# Antibody swaps against a Leptospiraceae cytochrome c domain-containing protein

Target: MKYLLAMPFVLLLSCTSAQVKTKDDARAAEIWLAACSFCHGVDGKPPAEWADKGMRKFGTFGMKMGFFFGGDKMRAGIARTIAEGKGTEMRPFKGHLTDAEIAALVRHIESL

Starting Fv, numbered sequentially along each chain: VH: EVQLVESGGGLVKPGGSLKLSCAASGFDFDDYAMSWVRQTPEKRLELVAHISYDSSYTYYPDTVKGRFTISRDNAKNTLYLQMSSLKSEDTAMYYCTRASFPLGHPAYWGQGTTLTVSS VL: DIVMTQSHKFMSTSVGDRVSITCKASQDISHWLAWYQQRPGQSPKLLIYSASRRHTGVPDRFTGSGSGTDFTFTISSVQAEDLAVYYCQQLMRLPYTFGGGTKLEIK

Modelled complex:
Amino acid sequence: MKYLLAMPFVLLLSCTSAQVKTKDDARAAEIWLAACSFCHGVDGKPPAEWADKGMRKFGTFGMKMGFFFGGDKMRAGIARTIAEGKGTEMRPFKGHLTDAEIAALVRHIESL
Amino acid sequence: EVQLVESGGGLVKPGGSLKLSCAASGFDFDDYAMSWVRQTPEKRLELVAHISYDSSYTYYPDTVKGRFTISRDNAKNTLYLQMSSLKSEDTAMYYCTRASFPLGHPAYWGQGTTLTVSS
Amino acid sequence: DIVMTQSHKFMSTSVGDRVSITCKASQDISHWLAWYQQRPGQSPKLLIYSASRRHTGVPDRFTGSGSGTDFTFTISSVQAEDLAVYYCQQLMRLPYTFGGGTKLEIK
């Protein structure tokens, strides 16, 4: 089986970023479940009530293109929204979450 | 079992200084943000300081900003509140609290230590 | 700062009664509200967070409801040990301010 010999090391190196997780990345997954997923959905797909109010989906092709072309400008914009809140529905997290935790949460959102 | 034990309260003259301590046990102290909440003689509650798990962020309301300093020693599982330029309005019971992760509300409270600021 | 108002400083009730305590925010805080119980001589204890979610170990007779600016804390069947002061707290915007408290007296 020709394909078994070439795949394991490359995929393990590409996938073993999970073996080099910061404490902040583990915390970001926990923050997402406890503070964000009620409105945004565990997978970034909002529950019907929130989708009906116009809550945006994450992990869409449009967002992936936004990250690709926007890069750090898009990441900074998302970080600012988490820190400062948005409207009356999304509370600001500045003052509770550290900058490192917010940055890790942006990476979590990008990975959806 | 989460335990928070405050100490260091007492009687201080206006303009004085005092440092409170809080010994934490029963949880991984360096995983949690911590806060000080005070209760005035009129029974009103007020957040007076907050610190992230790694000390990278602190918060103070305007009523105490510049006079109070929150700090932590994660190796000793201890939270501190350094208070200076004390006023009679600072008279209160001071509670050490563990903030819930990640919502931030004070989920666990110590028994408190009393500060009295009086001539 | 967001002002949290508990309009009744005192309420009187009897064992077995249903009682409701209100809390009003000076601006929309969505569901970012917690309720605390402070029994005589004790420190405050978290009962409800996110307006309606019970903290671990909190009996079912304690419930919370509301969103936006108007919030209600309800004890469905009051027990003698429920003699306490009850506080709300908003967690929408720093500083996370508390209500003035409502003392529940048991006849």

All structures and binding effects here are computed predictions, not measurements.

## The VH loops

Q: VH S56, in CDR-H2, grazes target T98. True or false: S56→I would boost affinity over the reference (the best design so far).

A: False; predicted affinity stays about level. Isoleucine finds no lasting contact, suggesting this position contributes little. Only improvements carry forward, so the starting design remains the reference.

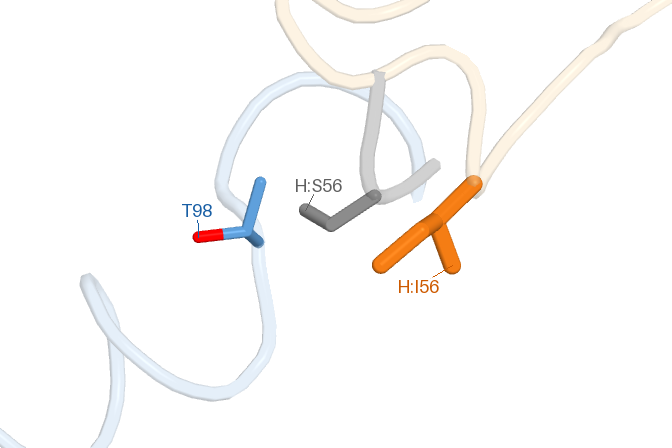
VH S56→I beside target T98, with the old side chain gray, the new one orange and the target blue. These views use one predicted model apiece and draw its polar contacts as dashes; the text follows the consensus of the predictions, so the two can differ.

Q: VH L103, in CDR-H3, rests against target A35 and makes a backbone hydrogen bond to target R91. Would L103→F likely compromise the hold?

A: Yes, the predicted hold weakens. The model cannot place the binder reliably; a rigid ring may fit poorly in these surroundings.

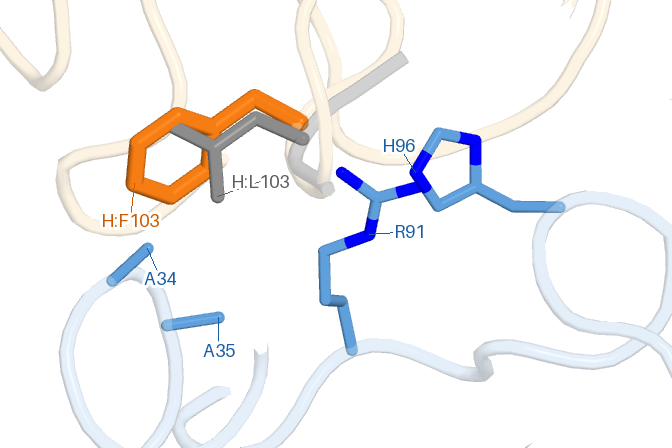
VH L103→F with target A34, A35, R91 and H96.

Q: VH H50, in CDR-H2, lightly brushes target G95 and H96. What is the predicted binding consequence of H50→T?

A: Decline. The binding position becomes uncertain. Such faint contacts hardly explain this, though histidine may support neighbouring loops.

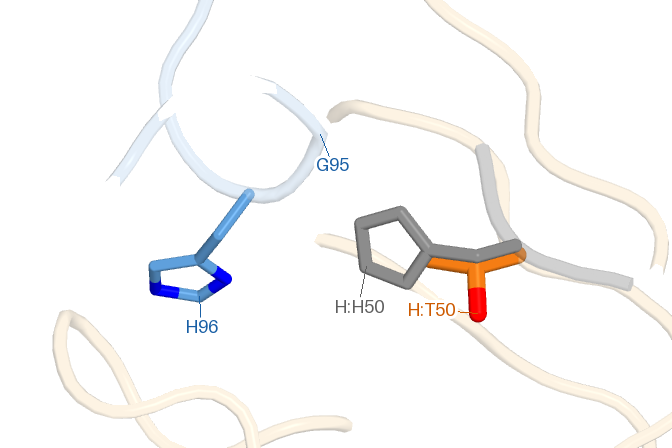
VH H50→T near target G95 and H96.

Q: VH D31, in CDR-H1, forms a salt bridge with target K23 and a backbone hydrogen bond to R27. VH F101 lies against target R27, E30 and I31. In what direction, if any, would D31→N with F101→Q move binding?

A: Predicted binding roughly stays put. N31 disengages and Q101 only skims the target, but the binder shifts. New contacts, including VH Y57 with target K94 and VH P102 with target L97, may compensate.

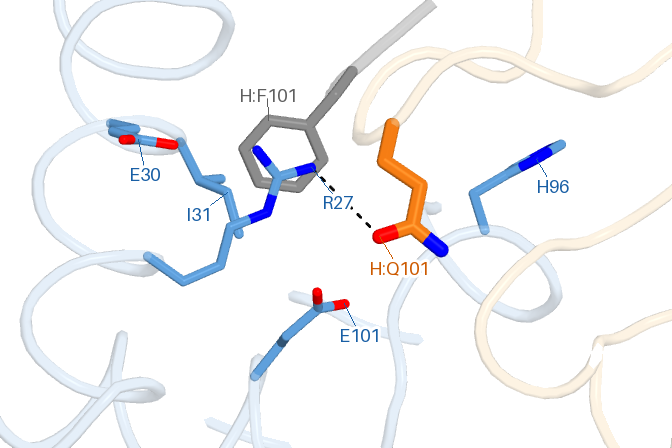
VH F101→Q with target R27, E30, I31, H96 and E101.

Q: VH P102, in CDR-H3, touches target I31 and A34 and hydrogen-bonds through backbone to H96. Is the P102→H variant a stronger binder than the reference, or a weaker one?

A: Neither; it is predicted to bind about equally. Histidine keeps those contacts and reaches target A35, apparently without net benefit.

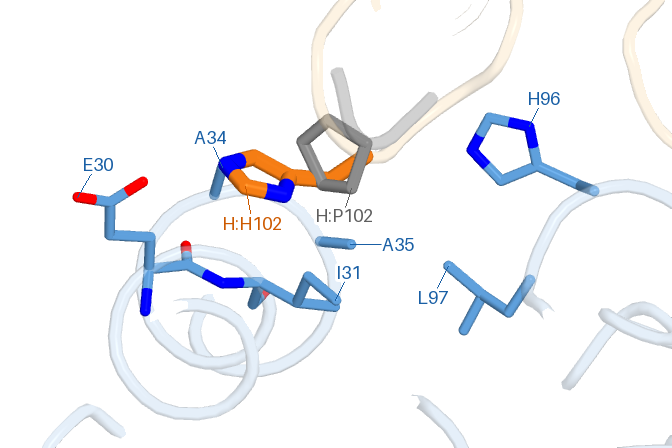
VH P102→H with target I31, A34, A35 and H96.

## CDR-L3 and the VH contacts

Q: VL Y96, in CDR-L3, hydrogen-bonds to target R91. Where does Y96→F stand relative to the reference?

A: Far behind in predicted binding, with no dependable binding position. Phenylalanine lacks only the hydroxyl, which probably anchors this version of the interface.

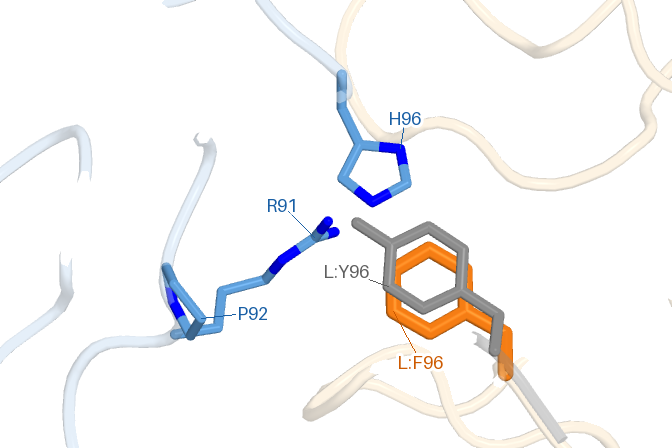
VL Y96→F with target R91, P92 and H96.

Q: VL R93 leans against target P92. True or false: R93→E would boost affinity.

A: False; predicted affinity goes down, and the docking becomes unreliable. Arginine's long side chain, its positive charge, or both may matter here.

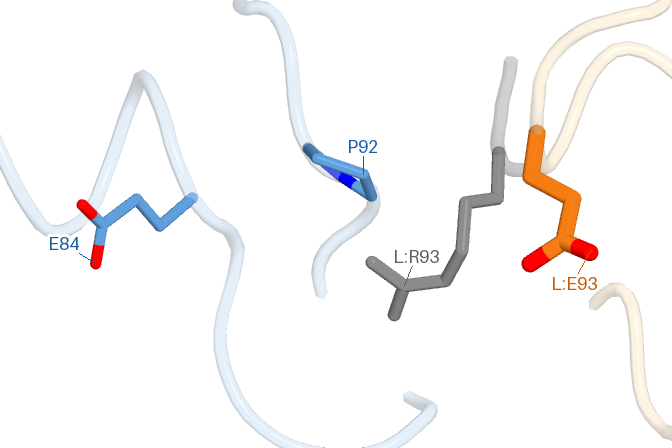
VL R93→E with target E84 and P92.

Q: VH D31 pairs with target K23 and makes a backbone hydrogen bond to R27. Would D31→E likely compromise the hold?

A: Unlikely; the predicted hold stays about the same. The longer acid keeps the backbone bond but loses the salt bridge, which therefore seems dispensable.

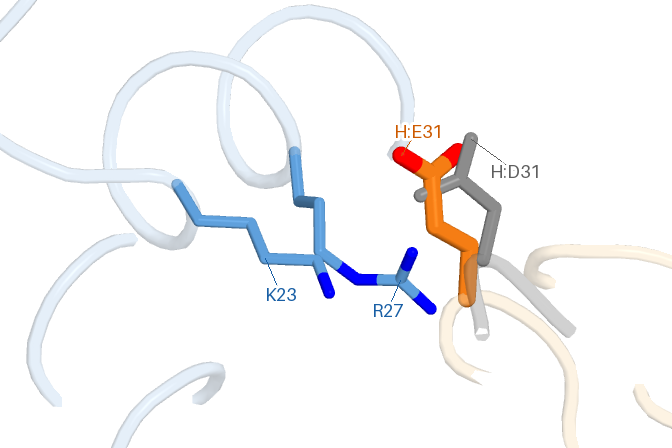
VH D31→E with target K23 and R27.

Q: VH L103 contacts target A35 and R91. What is the predicted binding consequence of L103→Y?

A: Decline. As with phenylalanine, no trustworthy complex emerges, suggesting that the starting interface accommodates a ring here poorly.

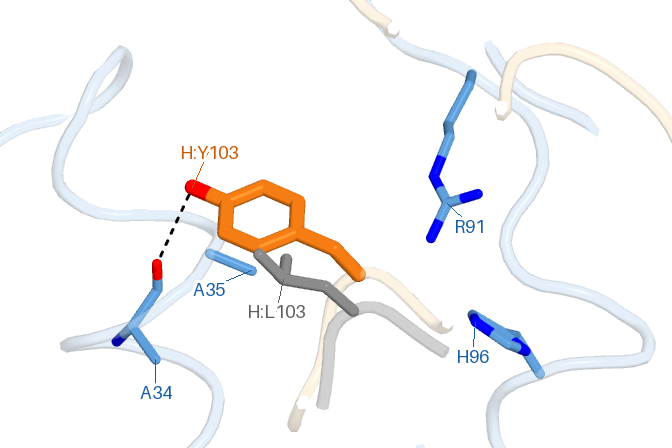
VH L103→Y with target A34, A35, R91 and H96.

Q: VH H50 grazes target G95 and H96, while VH L103 meets target A35 and R91. In what direction, if any, would H50→S with L103→H move binding?

A: Downward, in the prediction, with the binder's placement unresolved. Both positions have proved sensitive alone, so either swap could be responsible.

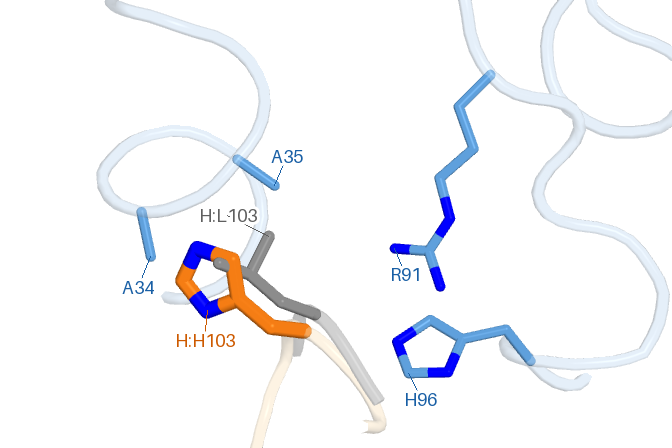
VH L103→H with target A34, A35, R91 and H96.

## CDR-H2 and the VL loops

Q: VH Y57, in CDR-H2, touches target G95. VL M92, in CDR-L3, lies against target T88 and R91. Does combining Y57→Q and M92→W give a stronger binder or a weaker one?

A: A much stronger predicted binder, which becomes the reference. Q57 hydrogen-bonds to the backbone of target L97 and touches T98. W92 spreads across target T88, M90, R91 and P92, adding a backbone hydrogen bond to R91, while VH L103 loses its own. An amide suits exposed backbone and a broad ring can cover a loop, but this step cannot divide the credit.

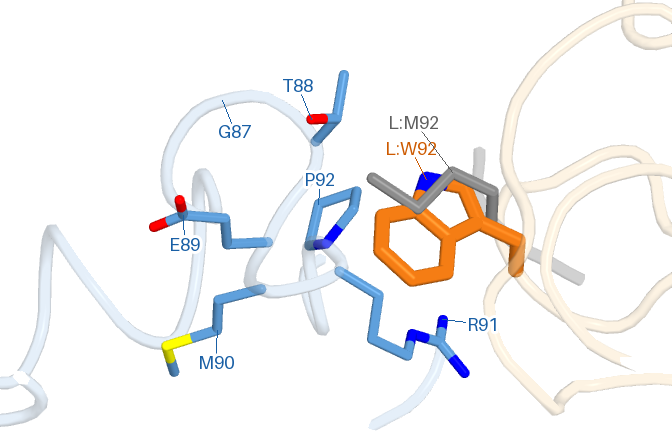
VL M92→W along the target loop from G87 to P92.

Q: VH Y53, in CDR-H2, nestles against target K23, R27 and E101 and hydrogen-bonds to D24. VH L103 now touches target A34 and A35. Where does Y53→D with L103→M stand relative to the reference?

A: Far behind in predicted binding, with no credible placement. Replacing the ring with a short acid near target D24 and E101 is a plausible cause, although methionine may contribute.

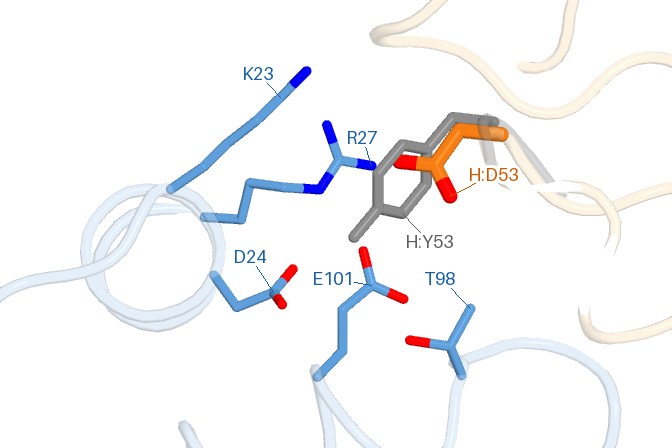
VH Y53→D, overlaid on the earlier design's pose, with target K23, D24, R27, T98 and E101.

Q: VH Y53 touches that same patch of mixed charges on the target. True or false: Y53→R alone would boost affinity.

A: False; predicted affinity goes down. Arginine forms salt bridges with target D24 and E101 but sits close to the positive K23 and R27, and VH D30 loses its backbone bond to K23. A neutral ring probably suits this patch better than either charge.

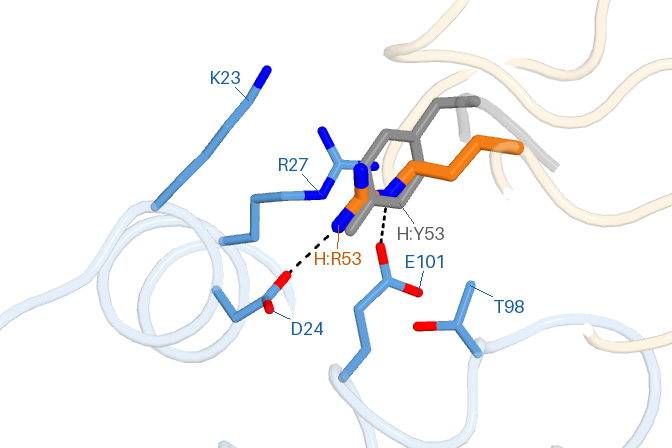
VH Y53→R with target K23, D24, R27, T98 and E101.

Q: VL D28, in CDR-L1, now only skims target T88. Would D28→S likely compromise the hold?

A: Unlikely; the predicted hold tightens, and this variant becomes the reference. Serine settles against target T88 and hydrogen-bonds to its backbone, while VL W92 reaches target E89. A small, uncharged residue probably approaches this loop more easily.

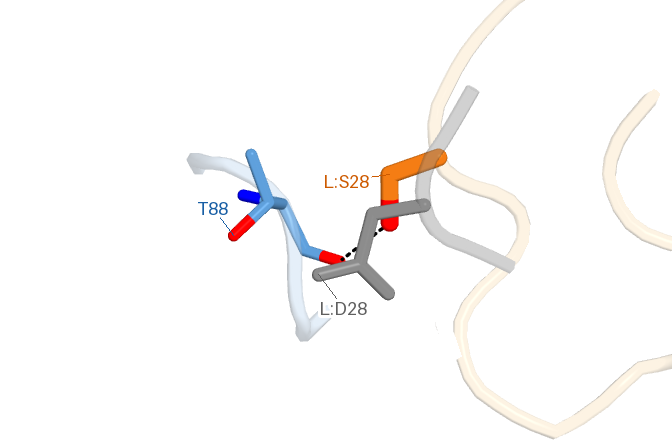
VL D28→S beside target T88.

## CDR-H3 and the VL loops

Q: VH L103 touches target A34 and A35, and VL S28 hydrogen-bonds to target T88. What is the predicted binding consequence of L103→Y with S28→P?

A: Negligible. Y103 retains only target A34, and P28 touches target T88 without the hydrogen bond. The revised interface may tolerate tyrosine better, or the swaps may offset each other. The reference is unchanged.

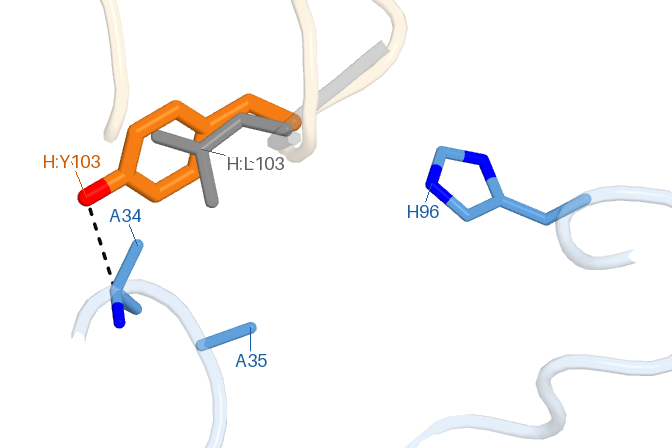
VH L103→Y with target A34, A35 and H96.

Q: In CDR-L3, VL L91 makes a backbone hydrogen bond to target R91, and VL L94 touches target G95. In what direction, if any, would L91→Y with L94→F move binding?

A: Upward, by prediction, giving a new reference. Y91 keeps that bond, both new residues make backbone hydrogen bonds to target H96, and F94 covers G95 and H96. VH L103 regains its bond to target R91, while VL Y96 loses its bonds to both R91 and H96. The rings may seat the loop more snugly, though neither is tested alone.

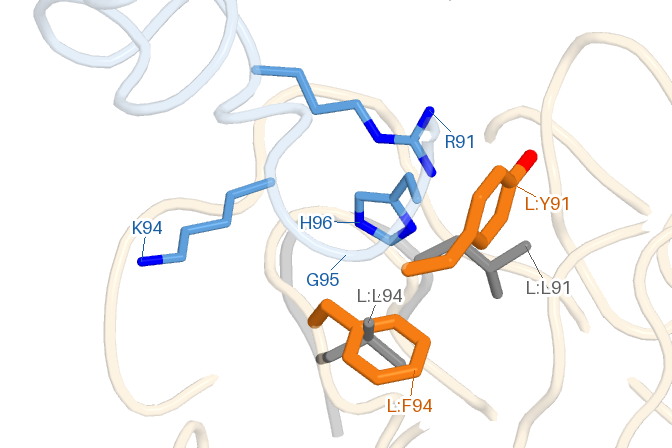
VL L91→Y and L94→F with target R91, K94, G95 and H96.

Q: VH P102 lies against target E30, I31 and A34, while VH L103 contacts target A34, A35 and R91. Does P102→V with L103→M give a stronger binder or a weaker one?

A: A much weaker one, as modelled. M103 preserves leucine's contacts, but V102 keeps only target I31, and VH F101 loses that residue. Proline may help shape CDR-H3 against the helix, although the swaps are not separated.

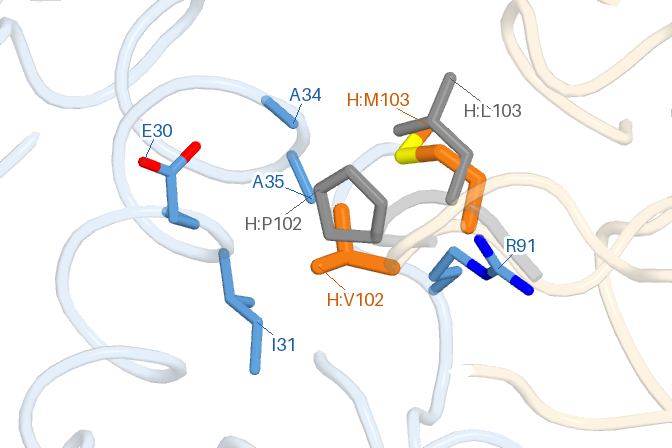
VH P102→V and L103→M with target E30, I31, A34, A35 and R91.

Q: VH L103 contacts target A34, A35 and R91, and VL R93 rests on target P92. Where does L103→F with R93→G stand relative to the reference?

A: Behind it in predicted binding. F103 keeps leucine's contacts, whereas G93 leaves target P92 and only grazes H96. VH Q57 also loses its bond to target L97. Removing arginine may be costly, but either swap could contribute.

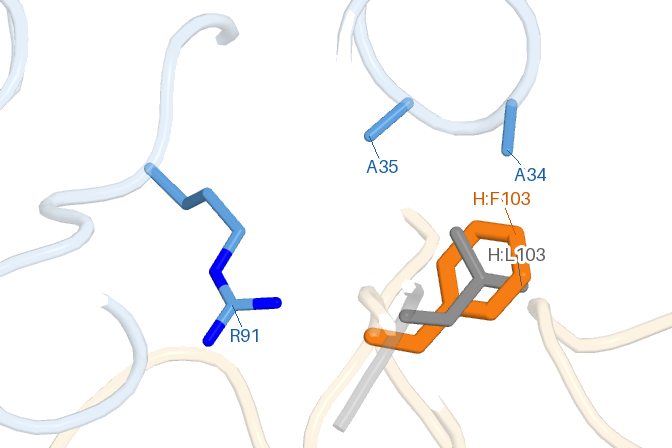
VH L103→F with target A34, A35 and R91.

## The whole interface

The best design carries VH Y57→Q and VL D28→S, L91→Y, M92→W and L94→F. It is predicted to bind far better than the start, with a confidently modelled interface.

Final sequence: VH: EVQLVESGGGLVKPGGSLKLSCAASGFDFDDYAMSWVRQTPEKRLELVAHISYDSSQTYYPDTVKGRFTISRDNAKNTLYLQMSSLKSEDTAMYYCTRASFPLGHPAYWGQGTTLTVSS VL: DIVMTQSHKFMSTSVGDRVSITCKASQSISHWLAWYQQRPGQSPKLLIYSASRRHTGVPDRFTGSGSGTDFTFTISSVQAEDLAVYYCQQYWRFPYTFGGGTKLEIK

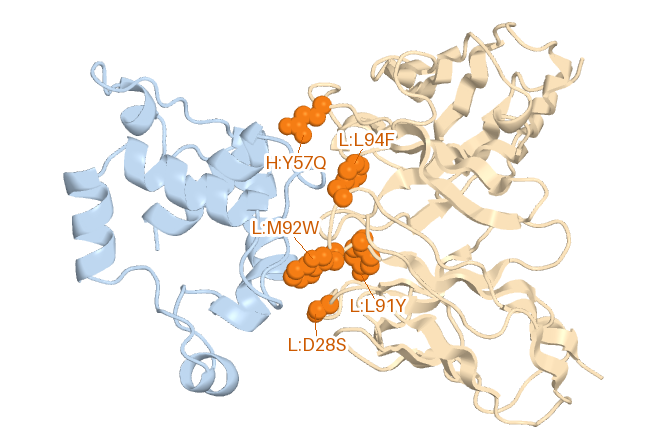
The final complex, with the target pale blue, the binder pale orange and the changed side chains as orange spheres.

Along the target loop from T88 to H96, the predictions favor aromatic residues at VL 91, 92 and 94, supported by backbone hydrogen bonds, though each arrives in a paired swap. They also favor a small, neutral residue at VL 28, arginine at VL 93, and glutamine at VH 57 reaching the backbone of target L97 and D99.

Against the target helices, they favor tyrosine at VH 53 for the mixed charges, with proline at VH 102 and leucine at VH 103 for the surface around I31, A34 and A35. VH 31 and 56 appear more forgiving.

The predictions argue against a charge at VH 53, an acid at VL 28 or 93, and a smaller residue at VH 50. Rings at VH 103 and removal of the VL Y96 hydroxyl are also disfavored, at least in the starting interface.